# Mutating a minibinder against a Clostridium HEPN domain protein

The target is a HEPN domain protein from Clostridium.

Target sequence: MVKKKELQKLSDRKLEELKKLYDARFYDSVVEQSGLVVEYGLKASICKNIKKDMYPEYGRYKIHEPEKLIDLANLRNDLELEKSNNIDFFVSWSLLSKWSVNFRYRPIGSSDEKESKEYIKALDDQIGGVHPWIRKHW

Starting binder: SESKSEEEERKDYLRAIERKYKKVKKAKKAGASPIEISDAKEKLVFVVFRFFIRFFGDDGEEAFKEFIKALLQ

Modelled complex:
Amino acid sequence: MVKKKELQKLSDRKLEELKKLYDARFYDSVVEQSGLVVEYGLKASICKNIKKDMYPEYGRYKIHEPEKLIDLANLRNDLELEKSNNIDFFVSWSLLSKWSVNFRYRPIGSSDEKESKEYIKALDDQIGGVHPWIRKHW
Amino acid sequence: SESKSEEEERKDYLRAIERKYKKVKKAKKAGASPIEISDAKEKLVFVVFRFFIRFFGDDGEEAFKEFIKALLQ
């Protein structure tokens, strides 16, 4: 029971929070929470696709996997086109699409500064960033 | 620590990369759908990313991208 516009704000805010976590050297948290930027954004896009102000929090909509969210948002064709036309986006999507909801159970110290920076770039890069792409579709 | 030597870890990554690369080639030969080939490519990209993060410094990010571009032709 979350409004589409709140999901958009959550996606934008989470990305800024990741940058703050990175500055504070909480690298495991950056990697663990990177997928939430995608999840919130794609859930906003799903609201657009089904023409509802509120995200349905039941049944087939209770999912977290980026690939499943893409299908629910009816973005499969747009995604495959962007992947084909933009190698930087393809790399970014590869990193984020293999994100696991179970990342939070990884041992402390499993991620370092370099990995965290790459996940932020995969989200935020102006050329290949997944978050700017999702914003075009919400 | 040397419980698993850096050289052994490097060899493990290279073998994983080879396996993922072979899966991409096998999918292409078998005439798999574009989505299936893309998924196999994404899995290859992910393991190559982990390899470069583990064994390369900041300069490794550019080498990673050039390597991936060559692999995904």

All structures and binding changes described here are computed predictions, and none has been measured.

## Helix 2 opposite target Glu67 and Lys98

What happens when the binder's Glu42 is mutated to Trp?

This glutamate forms salt bridges with target Lys83 and Lys98 and rests against Phe90 and Ser94, although it also lies near the negative Glu67. The mutation is predicted to be severely damaging, and the starting design remains the incumbent. The complex cannot be modelled reliably, so the new contacts are unknown. Plausibly, a bulky neutral ring fits poorly between two lysines and cannot offset their charge.

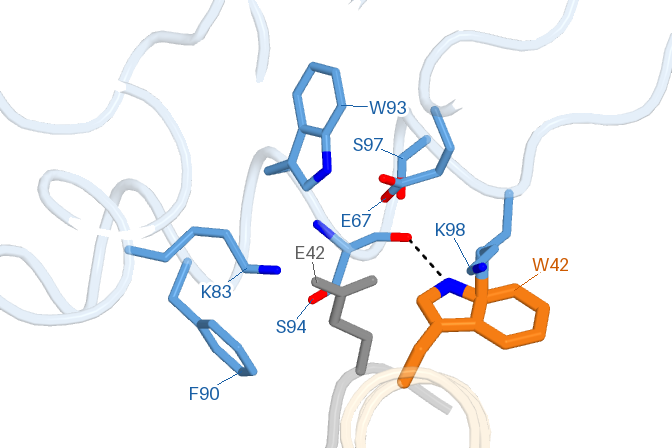
Binder Glu42 to Trp, with the old side chain gray, the new one orange, and target residues including Lys83, Phe90 and Lys98 blue. Dashes in these pictures mark polar contacts in a single prediction; the text goes by what most predictions agree on, which may be fewer bonds.

What about Glu42 to Lys, together with Leu72 to His?

Binder Glu42 bridges the two target lysines, while Leu72 on helix 3 lies against target Phe90. Predicted affinity decreases sharply, and the incumbent stays. Again there is no trustworthy placement of the binder. Reversing the charge probably turns attraction into repulsion, but the more polar histidine may share the blame.

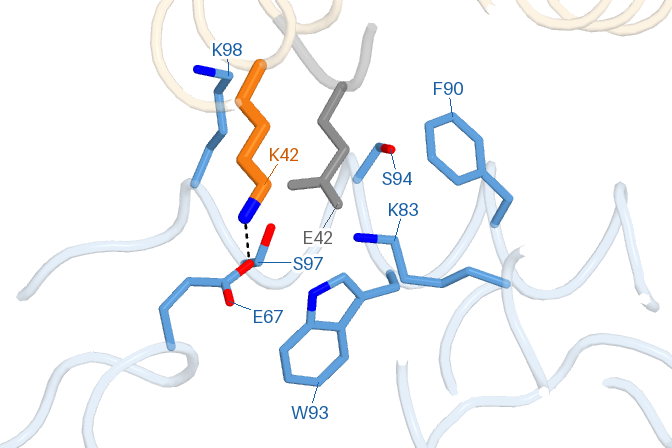
Binder Glu42 to Lys, shown with target residues including Glu67, Lys83 and Lys98.

How does a design with Asp39 to Lys and Gly60 to Ile fare?

Binder Asp39 has a salt bridge to target Lys98, and Gly60 makes no lasting contact. Computed binding goes up, and this design becomes the incumbent. Lys39 pairs with target Glu67, despite the nearby positive Arg76, while Ile60 takes over from binder Glu61 in leaning on target Glu118. Binder Glu42 also settles against target Lys83. Offsetting the charge of Glu67 and covering more surface could both help, and neither mutation can be credited alone.

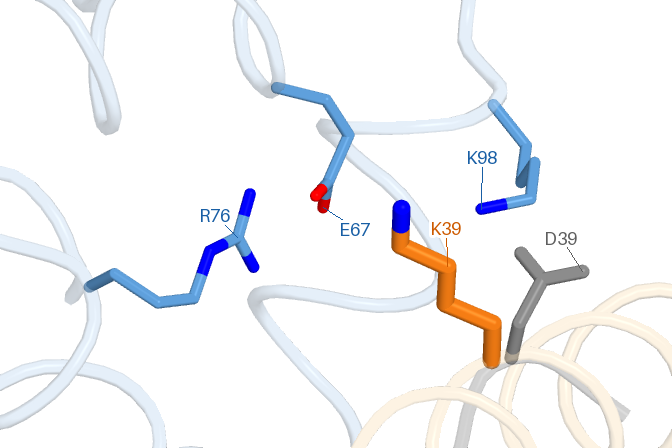
Binder Asp39 to Lys, with target Glu67, Arg76 and Lys98.

## Helix 3 beside target Ile87 and Val91

What does Lys69 to Arg do?

The binder's lysine lies against target Ile87. The mutation is predicted to be tolerated, but brings no clear gain and is not kept. Arginine only grazes Ile87, which suggests that this contact contributes little.

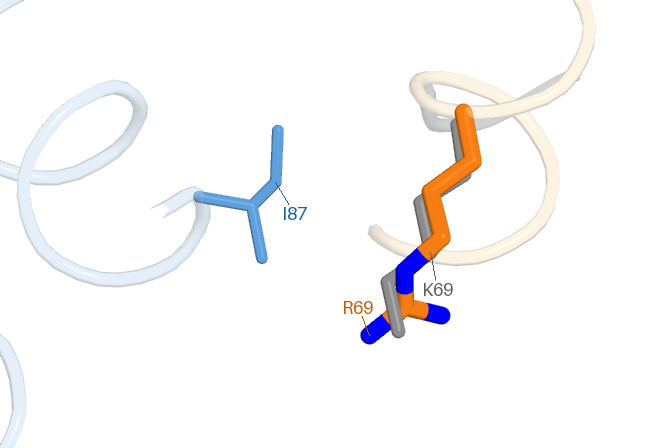
Binder Lys69 to Arg, beside target Ile87.

What follows from mutating Phe64 to Tyr?

Binder Phe64 makes a hydrophobic contact with target Val91. Predicted affinity is about the same, so the incumbent holds. Tyrosine keeps that contact and reaches target Glu118 with a hydrogen bond, while binder Glu42 sits less snugly against target Lys83. The new bond may do little more than repay the cost of taking both polar groups away from water.

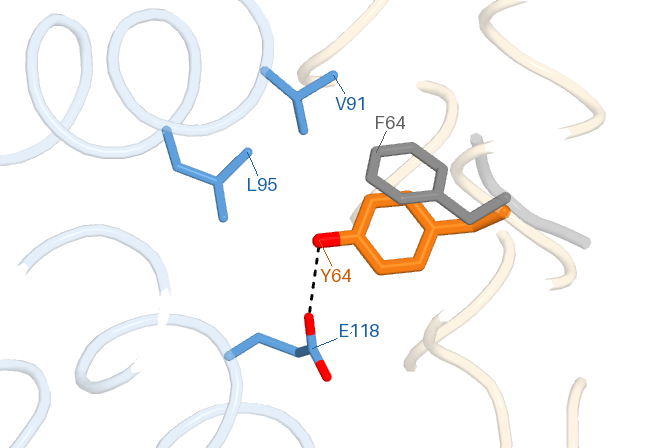
Binder Phe64 to Tyr, with target Val91, Leu95 and Glu118.

## Along the face of helix 2

How does Lys43 to Phe compare with the incumbent?

Binder Lys43 only just reaches target Lys98. The two designs are about level by the score, and the lysine stays. The phenyl ring does lie against Lys98, but perhaps covers too little of that flexible side chain to matter.

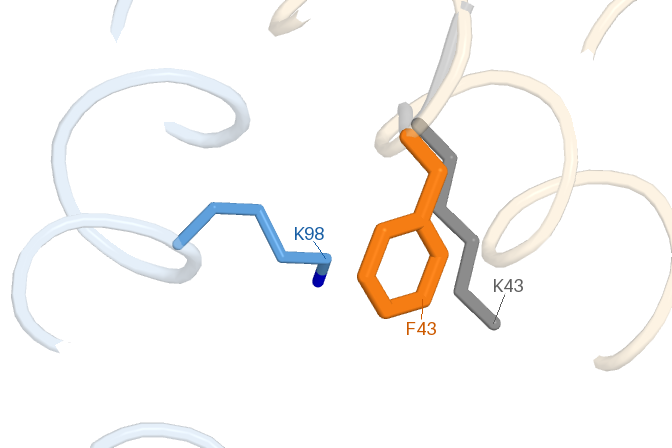
Binder Lys43 to Phe, next to target Lys98.

What is the effect of Ile35 to Ser with Lys69 to Met?

Binder Ile35 rests on target Arg76 and Glu80, and Lys69 on target Ile87. Computed binding goes down, and both mutations are dropped. Each new side chain only brushes its partners. Binder Glu42 gains a hydrogen bond to target Ser97 but loses close packing with Lys83. Since arginine loosens the Ile87 contact without penalty, the small serine is the likelier cause, though it is not tested alone.

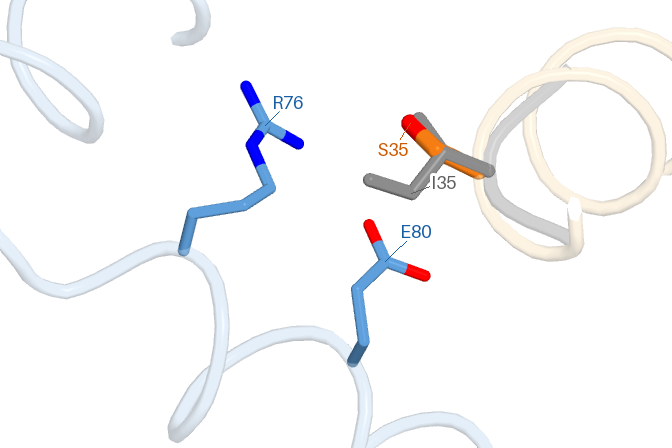
Binder Ile35 to Ser, with target Arg76 and Glu80.

What if Val45 is mutated to Trp?

This binder valine nestles among target Phe90, Val91 and Ser94. The design is far inferior by the score and is set aside. No dependable complex emerges. The likely reason is steric: a site that fits valine closely may be unable to take an indole ring without pushing the helices apart.

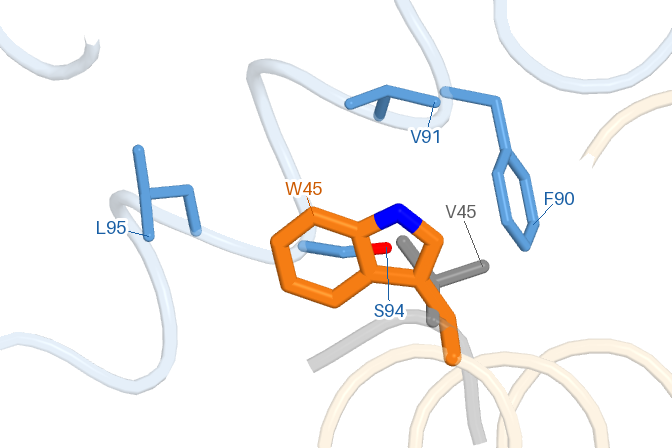
Binder Val45 to Trp, among target Phe90, Val91, Ser94 and Leu95.

Where do Lys43 to Arg and Arg50 to His lead?

Binder Lys43 skims target Lys98, while Arg50 forms a salt bridge with target Glu115 near the positive Arg106. Computed binding hardly moves, and the incumbent is retained. Arg43 remains marginal, but His50 meets target Phe103, Glu115 and Tyr119, hydrogen bonding to the tyrosine. Binder Phe46 picks up target Leu95 and Trp99, and binder Phe49 trades target Glu115 and Tyr119 for Val91. The new contacts seem to balance those given up.

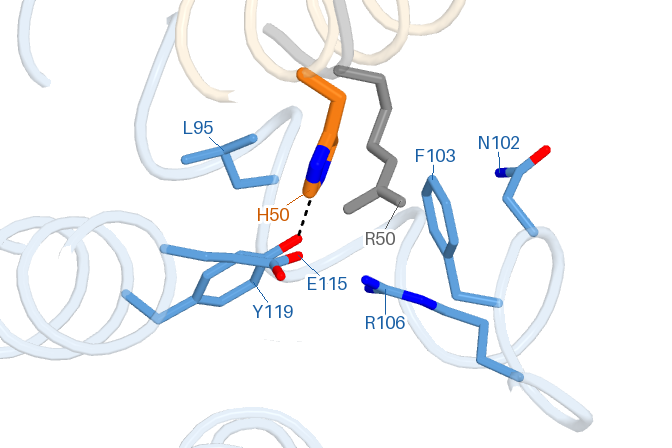
Binder Arg50 to His, with target residues including Phe103, Arg106, Glu115 and Tyr119.

## The target surface from Arg76 to Val91

How does the interface respond to Lys65 to Met?

Binder Lys65, on helix 3, has a salt bridge with target Asp88. The mutation is predicted to be advantageous, and it joins Lys39 and Ile60 in the incumbent. Methionine lies against both Asp88 and the hydrophobic target Val91, although binder Glu42 eases away from close packing with target Lys83. Salt bridges open to water are often worth little, so extending the nonpolar cover over Val91 is probably the better use of this position.

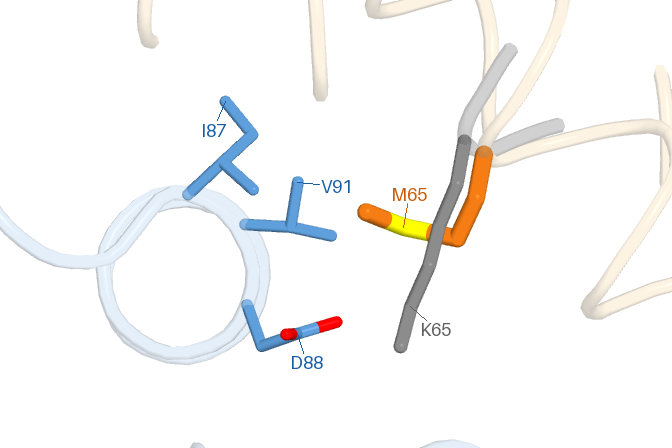
Binder Lys65 to Met, with target Ile87, Asp88 and Val91.

What comes of Ile35 to Leu?

The binder's isoleucine contacts target Arg76 and Glu80. Predicted affinity is essentially unchanged, and isoleucine is kept. Leucine touches only Glu80, which also gains a hydrogen bond from binder Ser38. Together with the earlier serine design, this hints that nonpolar bulk matters more here than exact shape.

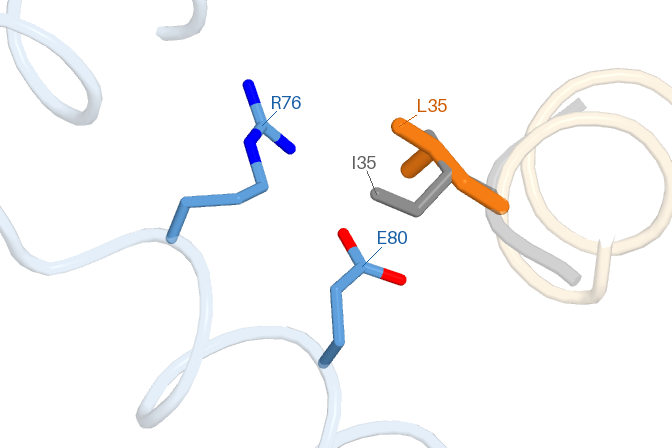
Binder Ile35 to Leu, beside target Arg76 and Glu80.

And Ser38 to Leu, one turn along helix 2?

Binder Ser38 accepts a hydrogen bond from target Lys83. Predicted affinity decreases, leaving the incumbent in place. Leucine presses against target Lys83 and Phe90 but cannot make that bond, and binder Ile35 loses its contact with target Arg76. The larger side chain may both remove a useful polar partner and displace this end of the helix.

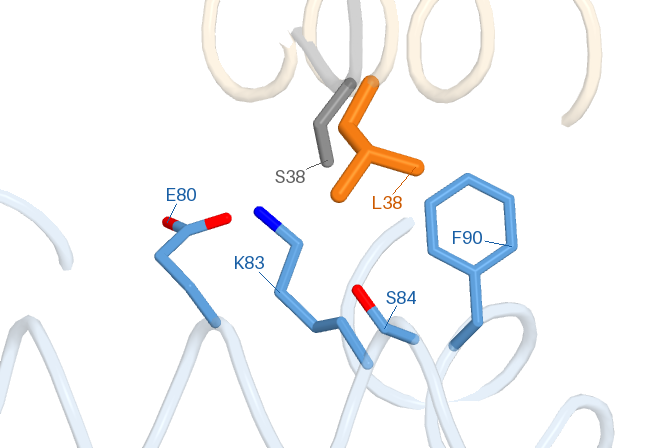
Binder Ser38 to Leu, with target Glu80, Lys83, Ser84 and Phe90.

## The target helices bearing Lys98 and Glu118

What results from combining Phe46 to Trp and Phe49 to Tyr?

In the incumbent, Phe46 leans on target Lys98, and Phe49 sits among target Leu95, Glu115, Glu118 and Tyr119. Computed binding goes down steeply, so both phenylalanines stay. Trp46 adds target Leu95. Tyr49 gains target Val91 and a hydrogen bond to Glu118 but leaves Glu115 and Tyr119, and binder Ile53 loses its packing against target Lys114. The larger rings may disturb the fit, but the contacts do not fully explain so large a drop or single out either mutation.

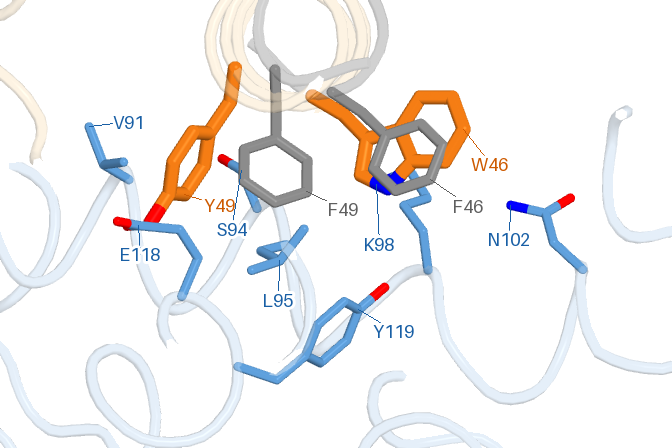
Binder Phe46 to Trp and Phe49 to Tyr, with target residues including Leu95, Lys98, Glu118 and Tyr119.

How does Glu42 to Ala turn out?

Binder Glu42 still links target Lys83 and Lys98 and touches Phe90 and Ser94. This mutation is predicted to be highly damaging and is discarded. Alanine makes no salt bridges and scarcely reaches Phe90 or Ser94. Because so small a residue is unlikely to clash, the result suggests that the glutamate's own charge and reach are valuable, which also fits the tryptophan and lysine designs.

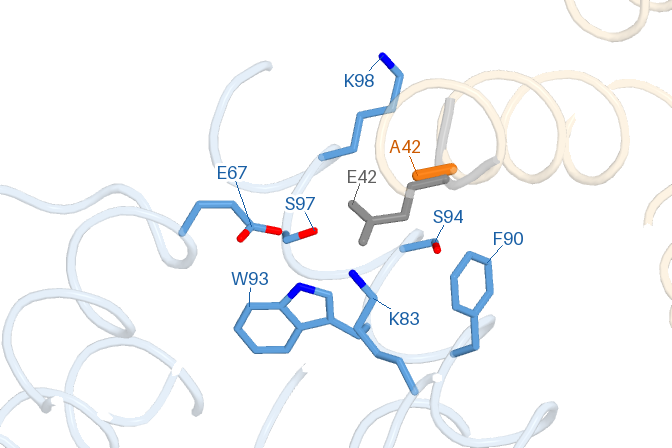
Binder Glu42 to Ala, with target residues including Lys83, Phe90, Ser94 and Lys98.

What happens with Phe49 to Ile and Arg50 to Ser?

Binder Phe49 contacts target Leu95, Glu115, Glu118 and Tyr119, and Arg50 pairs with target Glu115 close to Arg106. The pair is predicted to be tolerated, without displacing the incumbent. Ile49 touches target Val91 and Leu95, Ser50 has no stable partner, and binder Ile53 loses its backbone hydrogen bond to target Lys114. Contacts also shift around binder Ser38 and Glu42. Keeping a hydrophobic contact with Leu95 and relieving repulsion from Arg106 may compensate for the losses.

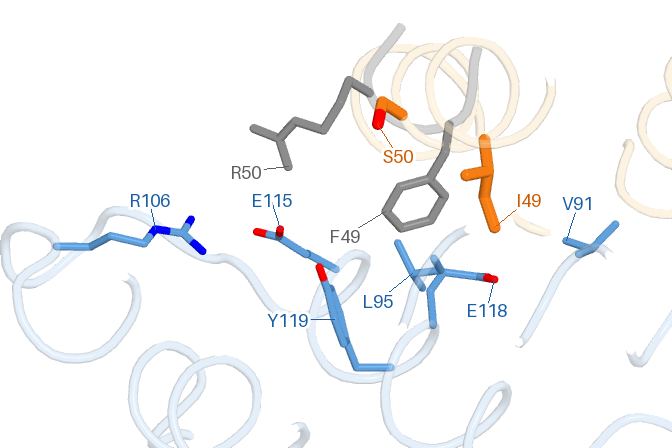
Binder Phe49 to Ile and Arg50 to Ser, with target residues including Val91, Leu95, Arg106 and Glu115.

How does Glu61 to His affect the design?

Binder Glu61, on helix 3, lies against target Lys121 and forms a salt bridge with it, but is also near the negative target Glu118. Predicted affinity increases, and this design becomes the incumbent. Histidine touches both target residues and hydrogen bonds to Glu118. Replacing a repulsion with a hydrogen bond apparently outweighs the lost salt bridge.

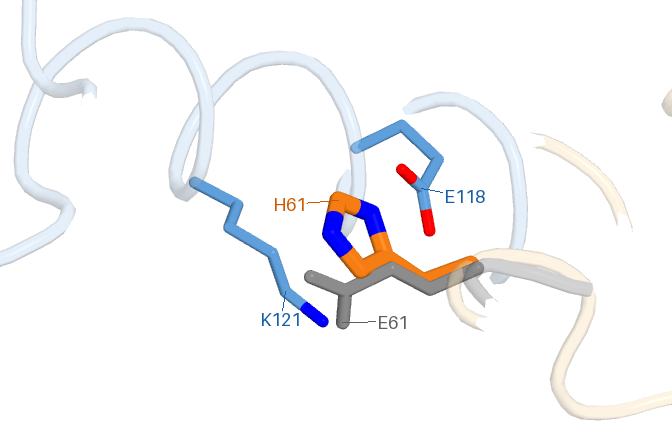
Binder Glu61 to His, with target Glu118 and Lys121.

## The whole interface

The best design overall carries Asp39 to Lys, Gly60 to Ile, Glu61 to His and Lys65 to Met, and is far superior to the start by the score.

Final binder: SESKSEEEERKDYLRAIERKYKKVKKAKKAGASPIEISKAKEKLVFVVFRFFIRFFGDDIHEAFMEFIKALLQ

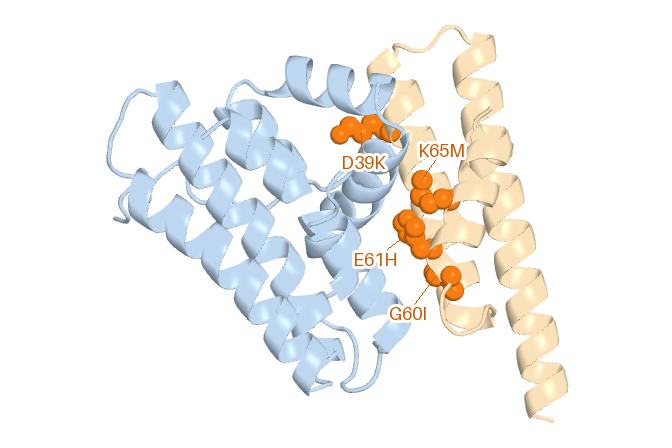
The final complex, with the target pale blue, the binder pale orange and the mutated side chains as orange spheres.

What does this target want from a binder?

On helix 2, the predictions favor a glutamate at position 42 between target Lys83 and Lys98, and a compact hydrophobic residue at 45 against target Phe90 and Val91. They also favor a small hydrogen-bonding residue at 38 and probably nonpolar bulk at 35. Phenylalanines suit 46 and 49, though isoleucine at 49 is tolerated alongside serine at 50.

On helix 3, they favor methionine at 65 over target Val91, and histidine at 61 as a partner for target Glu118. Isoleucine at 60 is favored together with a lysine at 39 facing target Glu67. Binder positions 43, 50, 64 and 69 allow some variation.

The predictions argue against removing the acid at 42, adding bulk at 38 or 45, enlarging both rings at 46 and 49, or leaving an acid at 61 beside target Glu118.